# Shaping a minibinder for a RelE/StbE family toxin

A phenylalanine on a strand of the target sits amid a patch of aromatic and aliphatic side chains, bordered by charged residues. It belongs to a bacterial mRNA interferase of the RelE/StbE family, the toxin of a type II toxin-antitoxin system.

Target sequence: MIKVVFTPHFRKSYKKLVKNSEKLKSVIHEKLKLFERNPLDPSLKNHNLKGKLKGYRAIVIGYDLRAIFRCEDEIVIFFDIGTHDEVYGG

Starting binder, 67 residues: SIFERLLKILKRLDRRIPLSPKLRQKVQDFIDDVAEDEDDDDYVSSEETNQWYAIFLLKKIIRELQQ

Predicted starting complex, target first:
Amino acid sequence: MIKVVFTPHFRKSYKKLVKNSEKLKSVIHEKLKLFERNPLDPSLKNHNLKGKLKGYRAIVIGYDLRAIFRCEDEIVIFFDIGTHDEVYGG
Amino acid sequence: SIFERLLKILKRLDRRIPLSPKLRQKVQDFIDDVAEDEDDDDYVSSEETNQWYAIFLLKKIIRELQQ
Repeated sequence: MIKVVFTPHFRKSYKKLVKNSEKLKSVIHEKLKLFERNPLDPSLKNHNLKGKLKGYRAIVIGYDLRAIFRCEDEIVIFFDIGTHDEVYGG
Repeated sequence: SIFERLLKILKRLDRRIPLSPKLRQKVQDFIDDVAEDEDDDDYVSSEETNQWYAIFLLKKIIRELQQ
């Protein structure tokens, strides 16, 4: 079982996204739990990022959202969640 | 709890050890974030995930001290 953790920045972005949407919160949780079970599940579209985010990976949440992560020390660290423009900094 | 002890250790190290600016900011951001979410029962902010992130930060501090 892969250990997944979240940075303070991820949590801030996450809180803004789910503030008024229990449905979006459920979708995000579903995808993160799927990632824990099988990070290579095709529906996650797990892929390497390029450019200024080289070295990071992403999974697709839905609703035009991506979650950005890296693996380090046998844990998976999620750094940000948001639309393509939000995670790439526009 | 184990998490509470880890958090206490991180707070002491943050005050007493000359960490690199980048690592110090990560540690401070985590301490502040946990304090804000004391009563949070969200999957993203669970005690277990916070415990593992605290362990991760502690390991990074140890590596810096060994250099």

That phenylalanine, target F6, meets the loop between the binder's second and third helices. Binder helix 2 lies against target P8 and R11, while helix 3 crosses the target's strands. All structures and binding effects here are computed, and only experiments could confirm them. Each candidate makes substitutions in the working design, the best binder so far.

## 1. D29M/F30L/Y43W/F56I

Predicted affinity decreases with D29M/F30L/Y43W/F56I. In the binder loop, W43 keeps the tyrosine's packing and reaches target V4, but loses the hydrogen bond to target E36. Binder I56 gives up target E72, while binder M29 and L30 rest against target P8. The lost interactions may matter, though no substitution can be singled out.

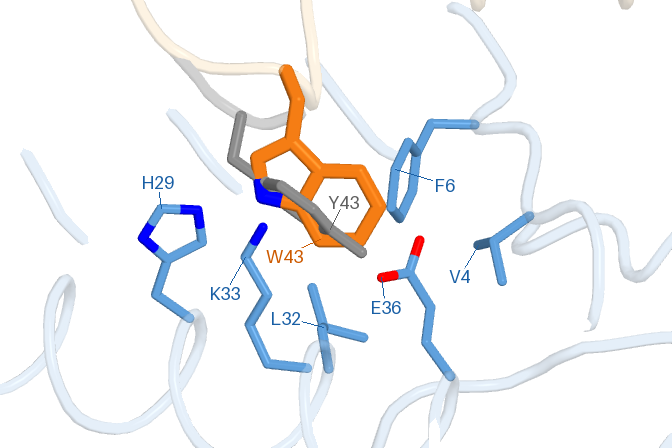
Y43W, with the old side chain gray, the new one orange, and target residues including F6, H29 and E36 blue. Each close-up shows one of several predicted models, with close polar atoms joined by dashes; the text follows the consensus of the predictions, so the two can differ.

## 2. Y43D

Y43D ranks far worse, and the binder cannot be placed reliably. The tyrosine lies against target F6, H29, L32 and K33 and hydrogen-bonds to target E36. Aspartate is probably too short to fill this space, and its charge may repel that glutamate.

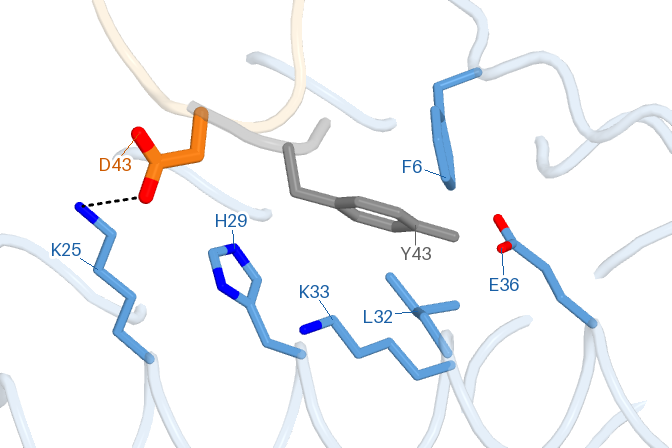
Y43D among target F6, H29, L32, K33 and E36.

## 3. S45E/T49Q/N50M/I61A

The S45E/T49Q/N50M/I61A candidate is expected to be a much weaker binder. Beforehand, binder T49 touches target F6, binder N50 hydrogen-bonds to target R11, and binder S45 grazes that arginine; binder I61 has no lasting contact. Afterward, no dependable binding arrangement emerges, leaving the cause unresolved.

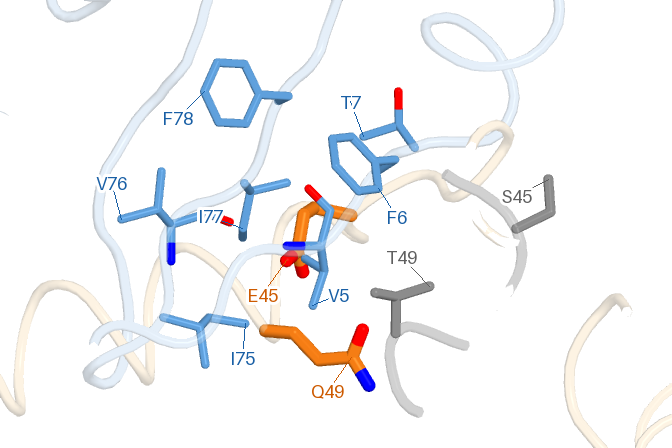
T49Q and S45E, overlaid on the earlier pose, with target V5, F6, T7 and I77.

## 4. F30Q/D42E/W52I/F56H

F30Q/D42E/W52I/F56H sharply decreases predicted affinity. In the binder loop, the longer E42 keeps the salt bridge to target K25 but loses aspartate's hydrogen bonds to target Y14 and H29. That loss may outweigh the gains: binder Q30 meets target P8, binder I52 reaches target V5 and I75, and binder H56 hydrogen-bonds to target D73. Their separate effects are unknown.

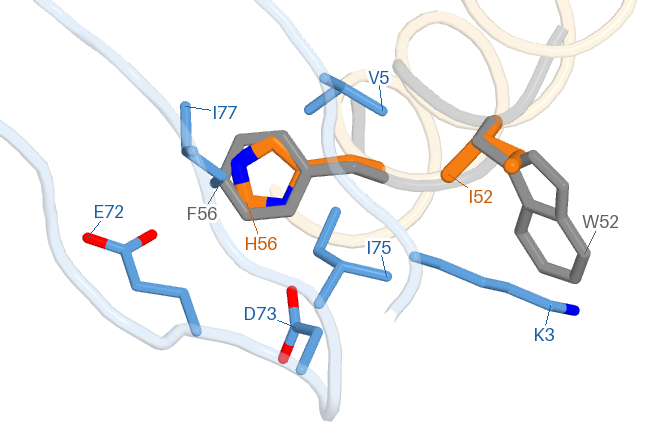
F56H and W52I beside target K3, V5, E72, D73, I75 and I77.

## 5. N50M

N50M ranks better and becomes the working design. On binder helix 3, methionine gives up asparagine's hydrogen bond to target R11 and only brushes it. Binder S45 now hydrogen-bonds to that arginine, and binder F30 settles against target P8, although binder Y43 loses target K33. The benefit may therefore come from neighbouring adjustments.

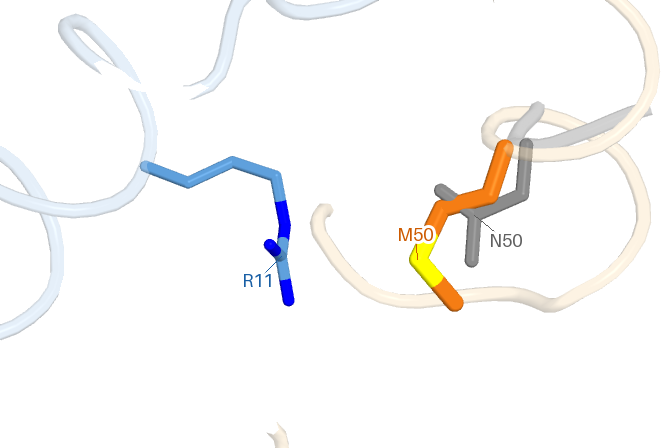
N50M beside target R11.

## 6. D33V/D37Y/T49Y/R63K

With D33V/D37Y/T49Y/R63K, the binder ranks far worse and its placement becomes uncertain. Helix 2 loses the aspartates that pair with target R11 and K15, a bulky ring replaces threonine beside target F6, and lysine replaces the arginine paired with target D73. Lost charge pairing and crowding are both plausible causes.

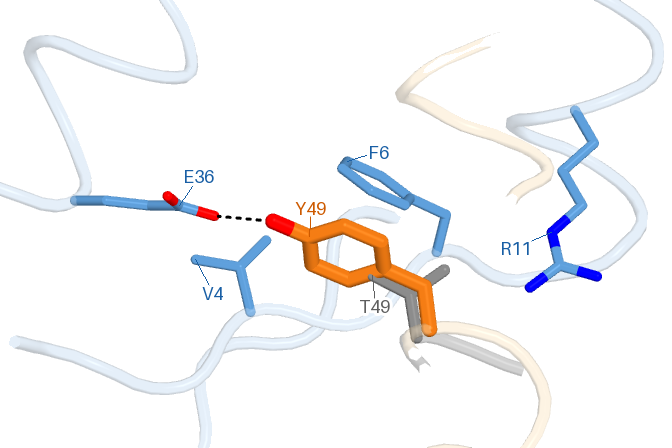
T49Y with target V4, F6, R11 and E36.

## 7. F30E

A much weaker binder is expected from F30E. The helix 2 phenylalanine rests on target P8, which glutamate scarcely reaches. Binder D29 also loses that proline, while binder D33 and S45 lose their polar bonds to target R11. A hydrophobic side chain here may help seat the helix.

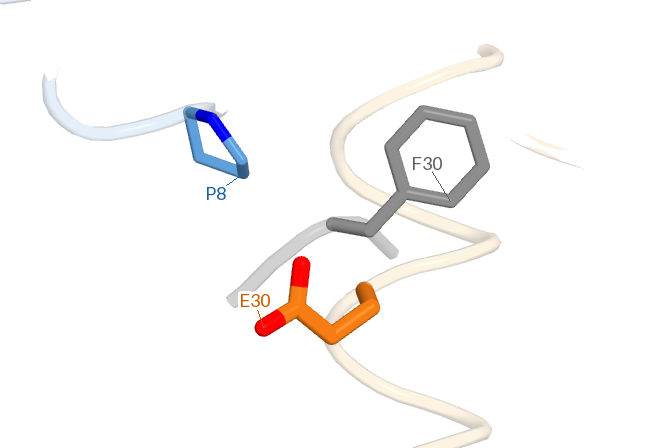
F30E beside target P8.

## 8. T49F

Predicted affinity decreases greatly with T49F. The helix 3 threonine touches target F6, whereas phenylalanine also reaches target V5, T7, P8 and I77. However, the binder shifts: its D29 and F30 leave target P8, and its D33 loses the salt bridge to target R11. New loop interactions apparently cannot compensate, suggesting that the ring is too large for the original fit.

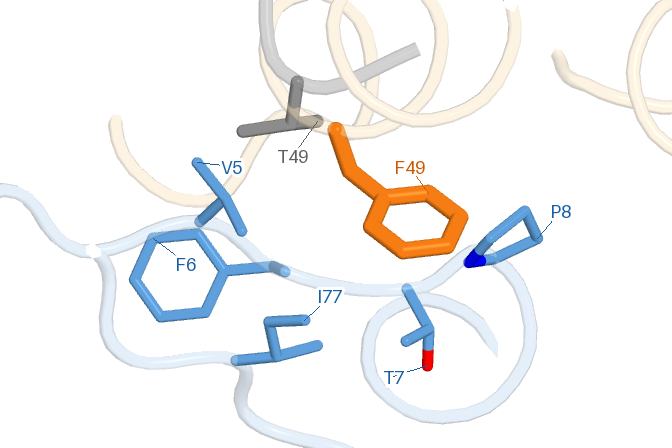
T49F with target F6, P8 and I77, the old binder overlaid on the new pose.

## 9. S45E

S45E ranks far worse, with no trustworthy model of the complex. The binder's loop serine hydrogen-bonds to target R11. Glutamate could in principle pair with arginine, but its length or charge may not suit this already acidic loop.

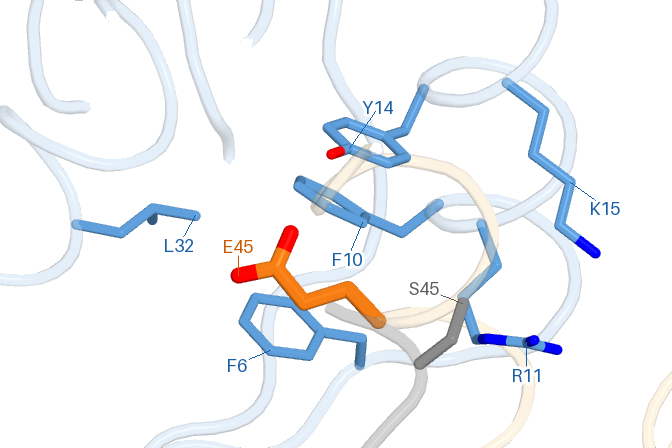
S45E, overlaid on the earlier pose, near target R11, Y14 and K15.

## 10. V44L

V44L is expected to be a weaker binder. Like valine, the loop leucine nestles against target F6, F10 and Y14, and it adds a backbone hydrogen bond to target R11. Yet binder F30 and T49 lose their packing against target P8 and F6, respectively, so the extra bulk may disturb the surrounding fit.

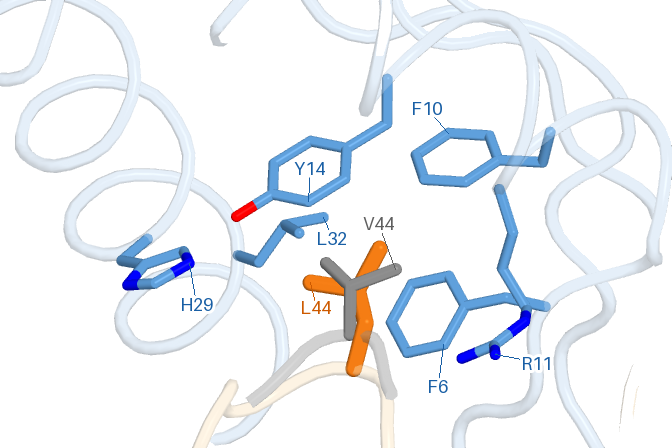
V44L among target F6, F10, R11 and Y14.

## 11. D29Q/D39M/W52L/Y53F

D29Q/D39M/W52L/Y53F brings a large decrease in predicted affinity. On binder helix 3, F53 preserves the tyrosine's contacts, while L52 trades target K3 for V5. Binder Q29 only skims target P8, and binder position 39 still has no stable contact. Lost packing could contribute, but the contacts do not clearly explain so large a drop.

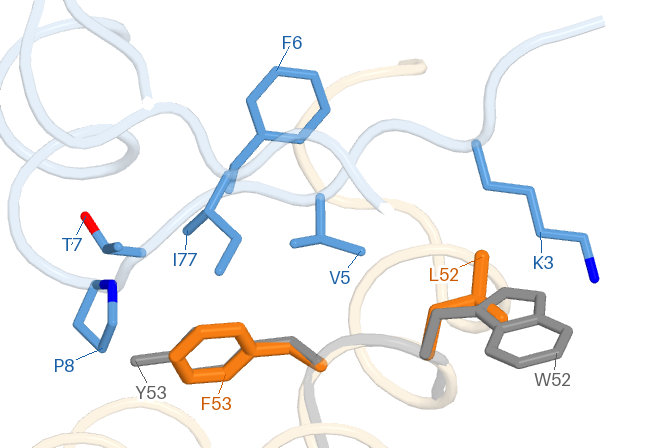
Y53F and W52L beside target K3, V5, T7 and P8.

## 12. S45T/Y53D/F56E/R63E

The S45T/Y53D/F56E/R63E candidate ranks far worse and finds no convincing position on the target. Binder helix 3 loses rings covering target V5, P8, I75 and I77, and gains negative charge near target E72 and D73. Either change could hurt, as could branching at binder position 45.

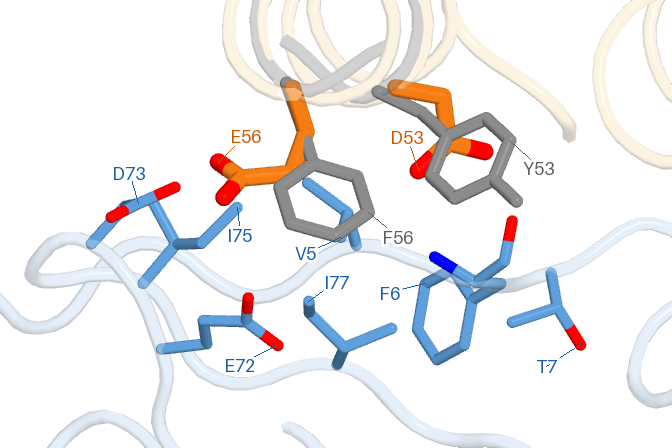
Y53D and F56E, overlaid on the earlier pose, with target V5, E72, D73 and I77.

## 13. V44A

V44A is expected to bind much more weakly. Alanine still touches target F6 and Y14 and makes a backbone hydrogen bond to target R11, but no longer reaches target F10. Since leucine also ranks worse, valine appears well sized for this aromatic pocket.

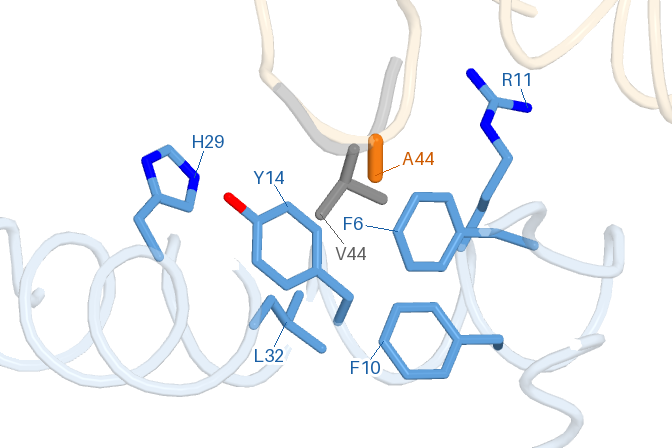
V44A among target F6, F10, R11 and Y14.

## 14. F3L/R16N/D37S/F56H

Predicted affinity increases with F3L/R16N/D37S/F56H, and these substitutions join N50M in the working design. Binder H56 retains packing against target E72, I75 and I77 and adds a hydrogen bond to target D73, which binder K59 now touches too. Binder S37 gives up salt bridges to target R11 and K15, while the helix 1 positions, 3 and 16, make no persistent contact.

Histidine plausibly suits this partly hydrophobic, partly acidic patch. However, F56H also occurs in the much poorer candidate 4 and is never tested alone, so the gain belongs to the set.

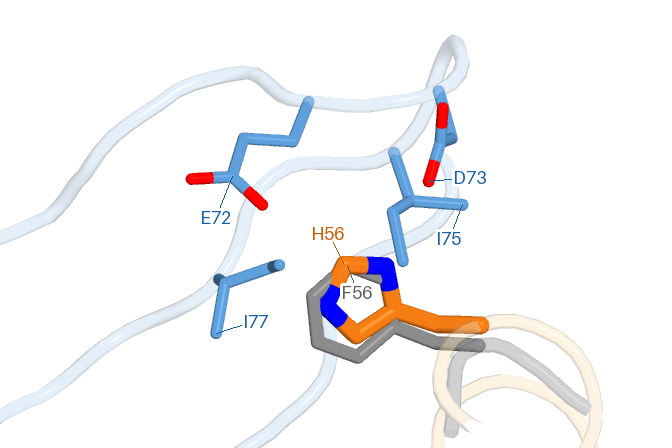
F56H beside target E72, D73, I75 and I77.

## 15. T49F

In the updated working design, T49F again ranks far worse. The ring spreads beyond target F6 as before, and the binder shifts, pulling its D29 and D33 off target P8 and breaking the latter's salt bridge to target R11. More local contact seems to come at the expense of helix 2.

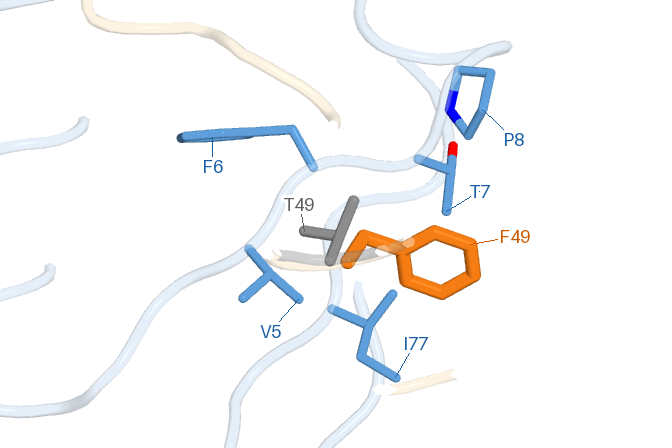
T49F with target V5, F6, T7, P8 and I77, the old binder overlaid on the new pose.

## 16. F30E

F30E decreases predicted affinity here, though less severely than in candidate 7. The phenylalanine now only grazes target P8 and R11, and glutamate forms a salt bridge with that arginine, perhaps softening the penalty. Binder Y43 loses target K33, but the contacts do not fully account for the decline.

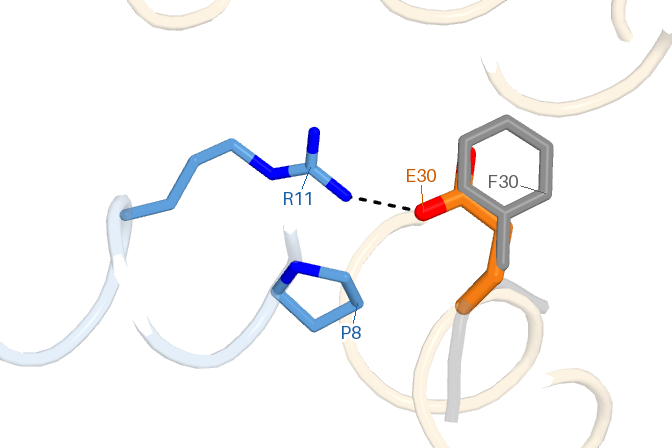
F30E beside target P8 and R11.

## 17. D29P/D42Q/Y43K/T49F

D29P/D42Q/Y43K/T49F is expected to be a far weaker binder, and its bound geometry is unresolved. The loop loses the charge that pairs with target K25 and the ring that meets target F6. Proline may also distort helix 2, and T49F is already unfavorable alone.

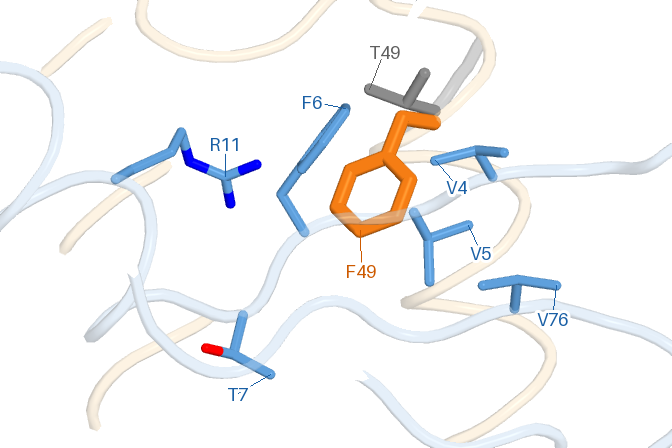
T49F, overlaid on the earlier pose, near target V5, F6 and T7.

## The resulting design

The best design overall is candidate 14, which carries F3L/R16N/D37S/N50M/F56H. It ranks far better than the starting binder, and its interface is predicted with confidence.

Final sequence: SILERLLKILKRLDRNIPLSPKLRQKVQDFIDDVAESEDDDDYVSSEETMQWYAIHLLKKIIRELQQ

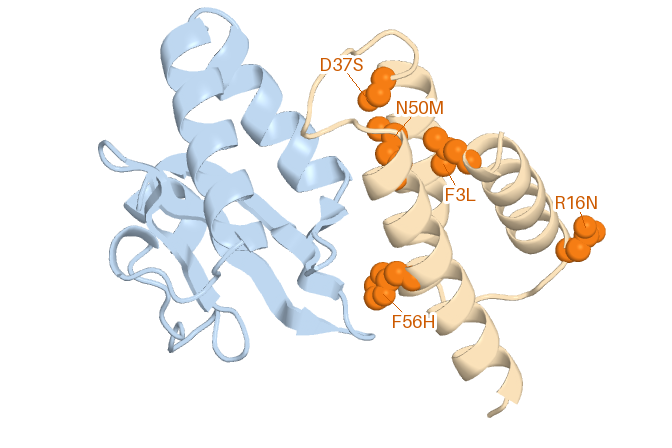
The final complex, with the target pale blue, the binder pale orange and side chains that differ from the start as orange spheres.

## What this target wants from a binder

The predictions favor a closely fitted binder loop: a short acid at 42 for target Y14, K25 and H29; tyrosine at 43 to reach target F6 and E36; valine at 44 for the aromatic pocket; and serine at 45 near target R11. On helix 2, they favor retaining hydrophobic F30, along with D29 and D33 against target P8, the latter also paired with target R11.

On binder helix 3, the preferred pattern is a small threonine at 49, methionine at 50, and rings at 52, 53 and 56, with basic residues at 60 and 63 facing target E72 and D73. Support for these rings and for the charged positions is less direct, because they are changed only in combinations or not at all.

The predictions disfavor acids at binder positions 30, 43 and 45, a smaller or larger side chain at 44, and a bulky ring at 49, whose added contacts come with a displaced binder.